A methionine on one of the target's helices, flanked by aromatic and aliphatic side chains, was the landmark of this binding site. The target was ATP synthase subunit delta from Bacteroidota, and the binder was a 74-residue minibinder that met it with two helices. All structures and outcomes here were computed, so every change in binding is a prediction and none is a measurement.

Target sequence: MNESQISVRYAKALFQSAAEQHLLDDVYKDMEVLTSTCKLEDFLYMLVVPTLQPSQKIRLVRGIFEKNISKLSLSMIFLVIKNKRESFLPGIARNFKDLYRKEKGISIASLITAQQVDESEMDGIRKLIKKAYNSEVELTTAVDGDVIGGFILTIEDMRYDASVASNLKKLKKQLLQTSIEK

Starting binder: NLEEAQDAFIRMGILVILIKLYLMEQGPEGKNYKEVEKLLKKAKKELKKLFKRYMKALKKDKKKKDDDDDDDDD

The landmark was target M46, and binder F9 rested against it. Further along the binder's first helix, I10, I14, I17 and L18 covered a largely nonpolar patch that included target F43, L60, G63 and I64, while L21 and M24 reached target L40. Salt bridges joined binder D7 to target R59 and binder K20 to target D42. From the second helix, Y54 and L58 met the target loop carrying T51 and L52. This design was the initial lead, and all mutations were made in the binder.

The first mutant combined G13I, L18A and L58V, and its predicted affinity decreased sharply. G13 had grazed target M46, L18 had lain against I64, and L58 against T51. The mutant could not be placed on the target with confidence, so its contacts were unknown. A branched side chain may have crowded the space over the glycine, or the two shortened leucines may have given up useful packing. The starting design remained the current lead.

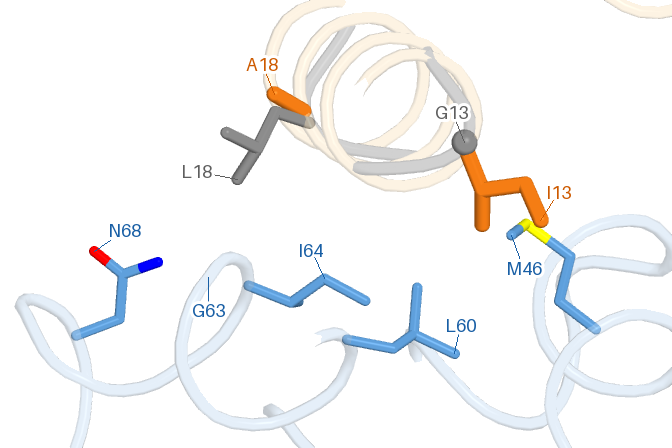
L18A and G13I are laid onto the earlier pose near target M46, L60, G63 and I64, with old side chains gray, new ones orange and target residues blue. Throughout, dashed lines are the polar contacts of just the one model drawn; the text counts only contacts that most of the models share.

With F9Y, K44T and K64R, the modelled interface deteriorated. Tyrosine sat on target M46 as phenylalanine had, and binder Y54 added packing against target T51. Binder K44 had only brushed target D42, and the threonine made no lasting contact, while neither K64 nor R64 engaged the target. A hydroxyl can be costly in nonpolar surroundings, but the contacts offered no clear cause, and the mutations were dropped.

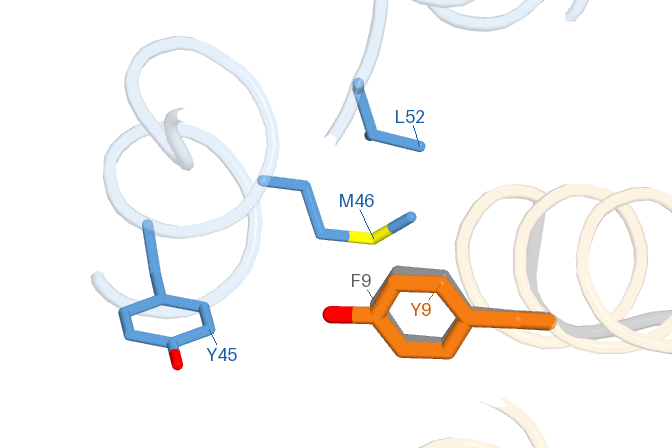
F9Y is shown with target Y45, M46 and L52.

F9W on its own underperformed the current lead in silico. The larger indole ring kept target M46 and extended to Y45, V49 and L52, but binder Y54 lost its packing on L52. Wider contact therefore did not amount to a better predicted fit, and the starting design was kept.

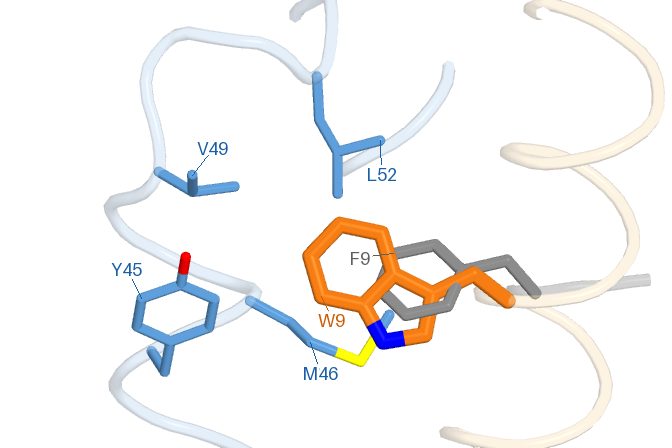
F9W is shown among target Y45, M46, V49 and L52.

Predicted affinity increased with I17T, L18R and D70P. Threonine at binder position 17 retained target F43 and I64 but no longer lay against D42, perhaps sparing that carboxylate a greasy neighbor. R18 still packed on target I64, as the aliphatic stretch of an arginine can, and position 70 stayed out of the interface. Elsewhere, binder Q6 gained packing on target Q56, L47 on D42 and Y54 on T51, while M24 let go of L40. No single mutation could be credited, and all three were carried forward in the new lead.

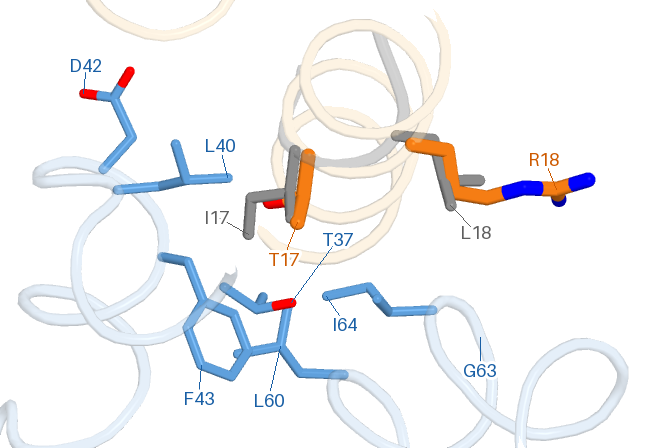
I17T and L18R are shown with target L40, D42, F43, L60, G63 and I64.

The combination of I14L, K20H and L21N was expected to reduce affinity greatly. In the current lead, I14 covered target L60, G63 and I64, and K20 lay along L40 while pairing with D42. Binder L21 had started out against target T37 and L40. No reliable binding arrangement emerged for the mutant. Histidine is short and mostly uncharged, making it a poor substitute in a salt bridge, but the reshaped side chain at 14 or the polar one at 21 could also have been responsible. None was retained.

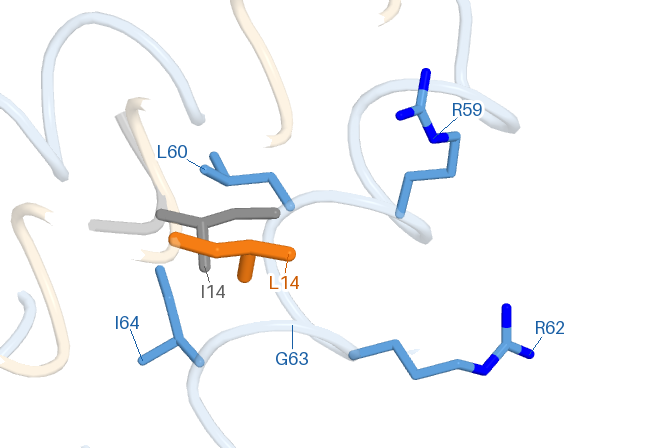
I14L is laid onto the earlier pose beside target R59, L60, G63 and I64.

F9W was then made in the current lead, which carried T17, R18 and P70, and the modelled interface improved. Where phenylalanine had covered target M46, tryptophan spanned Y45, M46 and L52, this time without V49. Binder I10 shifted from target L52 to M46, and binder Y54 gave up packing on T51 and L52 while keeping its hydrogen bonds. The same mutation had thus gone in opposite directions in two backgrounds. The intervening changes may have seated the helix differently for the large ring, although the contacts did not establish this. W9 became part of the lead.

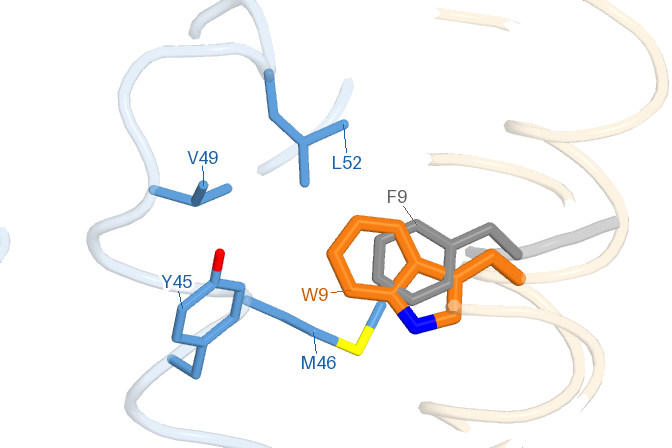
F9W is shown with target Y45, M46, V49 and L52.

Predicted affinity was lower for I14G. Isoleucine had filled the space over target L60, G63 and I64, whereas glycine only skimmed L60 and I64, and binder I10 slipped from target M46 back to L52. A target glycine such as G63 leaves a hollow for a partner's side chain, and emptying it probably cost hydrophobic packing. Glycine also tends to weaken helices. I14 was kept.

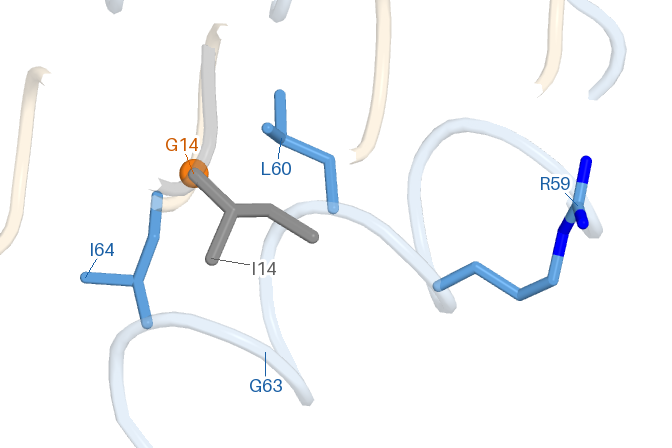
I14G is shown opposite target R59, L60, G63 and I64.

G13P brought a large decrease in predicted affinity. The glycine had sat in light contact with target M46 and L60, and the proline mutant had no dependable placement on the target. Proline lacks a backbone amide hydrogen and its ring distorts helices, so it plausibly disrupted the middle of the main binding helix as well as adding bulk. The current lead was unchanged.

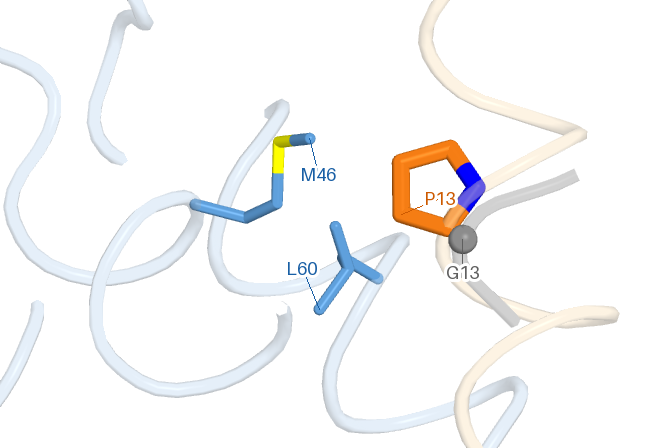
G13P is shown near target M46 and L60.

A mutant carrying Q6Y, K20E and L21S underperformed by a wide margin in silico. Binder Q6 had packed on target L52 and Q56, K20 had engaged L40 and D42, and L21 by then only grazed T37 and I64. The mutant was modelled in a different position, with Y6 against target E121, S21 loosely near Y133 and M158, and E20 without a stable partner. In the original position, glutamate would have faced the like charge of D42, a plausible though unisolated reason for the move. The mutant was discarded.

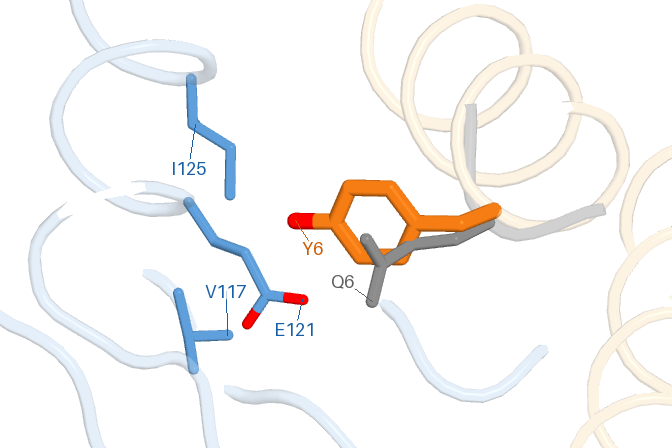
Q6Y is shown near target V117, E121 and I125, with the old binder laid onto the new pose.

The modelled interface deteriorated severely with G13L, Y54H and D69P. In place of glycine's light touch, leucine pressed on target D42, F43, M46 and L60. Meanwhile, binder Q6 lost its packing on target Q56, I10 on R59 and T17 on F43, as though the helix had been wedged away. Histidine lost the hydrogen bonds that Y54 had made to target T51, and position 69 made no lasting contact in either form. Isoleucine, proline and leucine at position 13 had each accompanied a large predicted loss, suggesting little room there, though only proline was tested alone. The current lead stood.

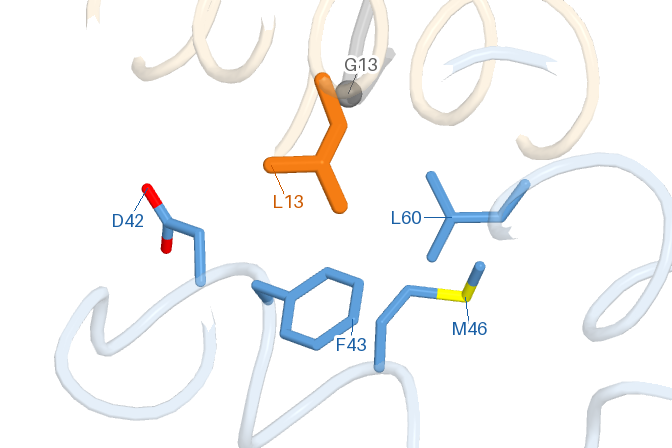
G13L is shown against target D42, F43, M46 and L60.

K41R left predicted affinity essentially unchanged. Neither side chain at this position on the binder's second helix engaged the target, and the exchange preserved the positive charge. The lead kept its lysine.

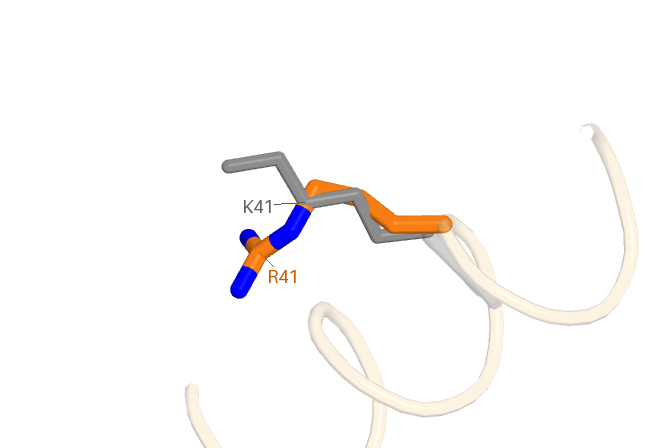
K41R is shown with no target residue close enough to be drawn.

Together, Q6T, Y54H and K60A performed on a par with the current lead in silico. The shorter threonine only brushed target L52 and Q56. H54 packed on target T51 and hydrogen-bonded to it, though the bond to its backbone was gone, and binder position 60 remained out of contact. Binder I10 traded target M46 for L52, and binder R11 was no longer close to the like-charged target R59. Small gains and losses may have cancelled. Since Y54H was tolerated here, G13L became the likelier cause of the earlier large loss. These mutations were not adopted.

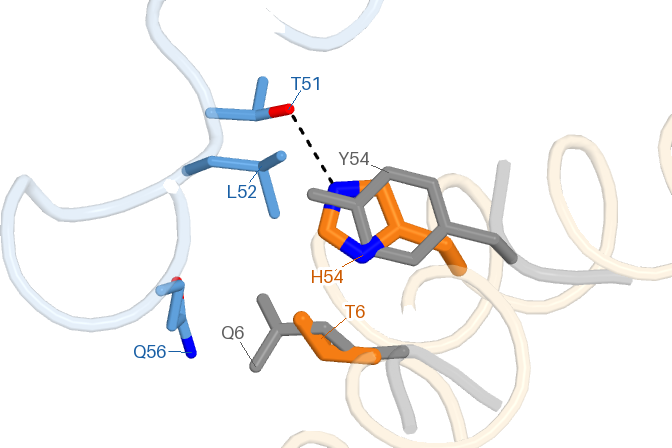
Y54H and Q6T are shown with target T51, L52 and Q56.

I10V was expected neither to enhance nor to reduce affinity. Valine kept target M46 and L60 and picked up L52, while giving up Q56 and R59. Holding the nonpolar partners was apparently enough, but with nothing gained, I10 stayed.

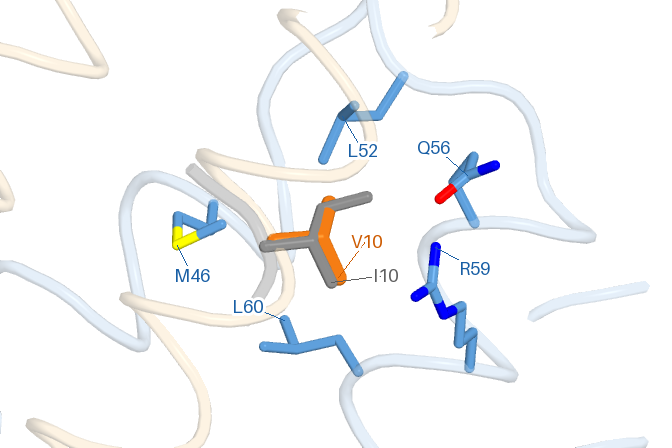
I10V is shown among target M46, L52, Q56, R59 and L60.

The modelled interface held steady with F51R. Arginine lay against target Y45 as the phenylalanine had, and binder M55 joined that contact. Both side chains can rest on an aromatic ring, which may explain the tolerance. The current lead retained F51.

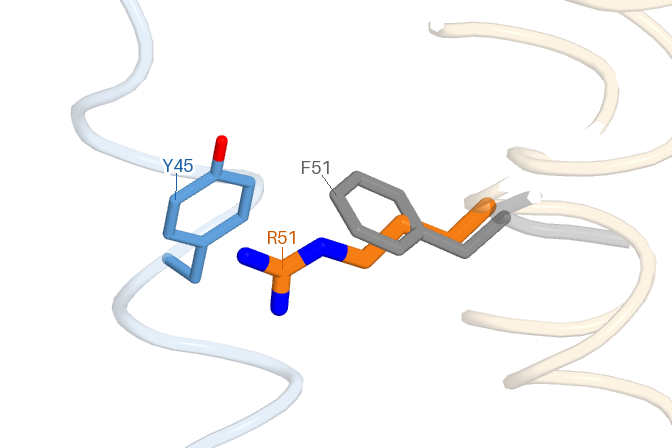
F51R is shown beside target Y45.

For R11M, predicted affinity was about the same. Binder R11 had sat near the equally positive target R59, which methionine merely grazed, and binder I10 lost its packing on R59. Either the repulsion was mild, as it often is between exposed, flexible side chains, or the lost packing offset its removal. The mutation was not kept.

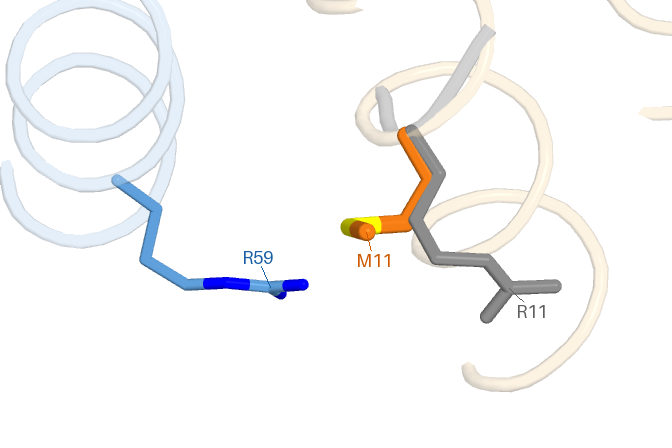
R11M is shown next to target R59.

The best design overall carried F9W, I17T, L18R and D70P. It far outperformed the starting binder in silico, and its interface was modelled with confidence.

Final binder: NLEEAQDAWIRMGILVTRIKLYLMEQGPEGKNYKEVEKLLKKAKKELKKLFKRYMKALKKDKKKKDDDDPDDDD

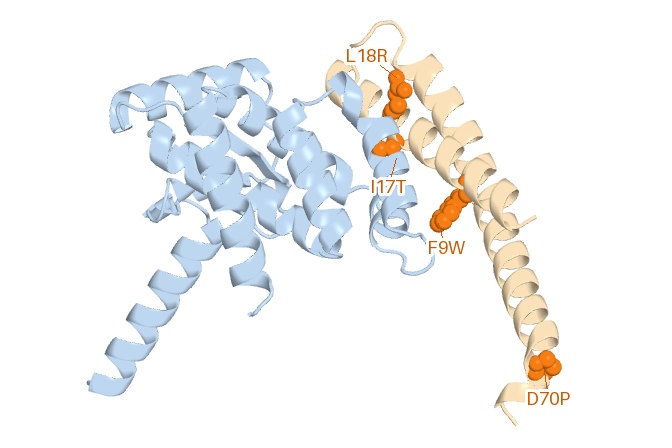
The final complex is shown with the target pale blue, the binder pale orange and the side chains that differ from the start as orange spheres.

Overall, the predictions favored a binder whose first helix lay close along the target's nonpolar patch. Binder position 9 suited tryptophan over target Y45, M46 and L52, though only once T17, R18 and P70 were present. Position 10 accepted isoleucine or valine against target M46 and L60, position 13 fared best as glycine, and position 14 favored isoleucine over L60, G63 and I64. Threonine at 17 and arginine at 18 were compatible with packing on target I64.

Around this core, the favored designs kept binder D7 paired with target R59, K20 paired with target D42, and a hydrogen-bonding ring at position 54 facing target T51. The importance of the salt bridges was never isolated, and binder positions 11, 41 and 51 tolerated the changes tried. The predictions argued against proline or bulk at position 13, against emptying position 14 and, less certainly, against replacing K20 and L21 together, whether with a neutral or an acidic side chain facing target D42.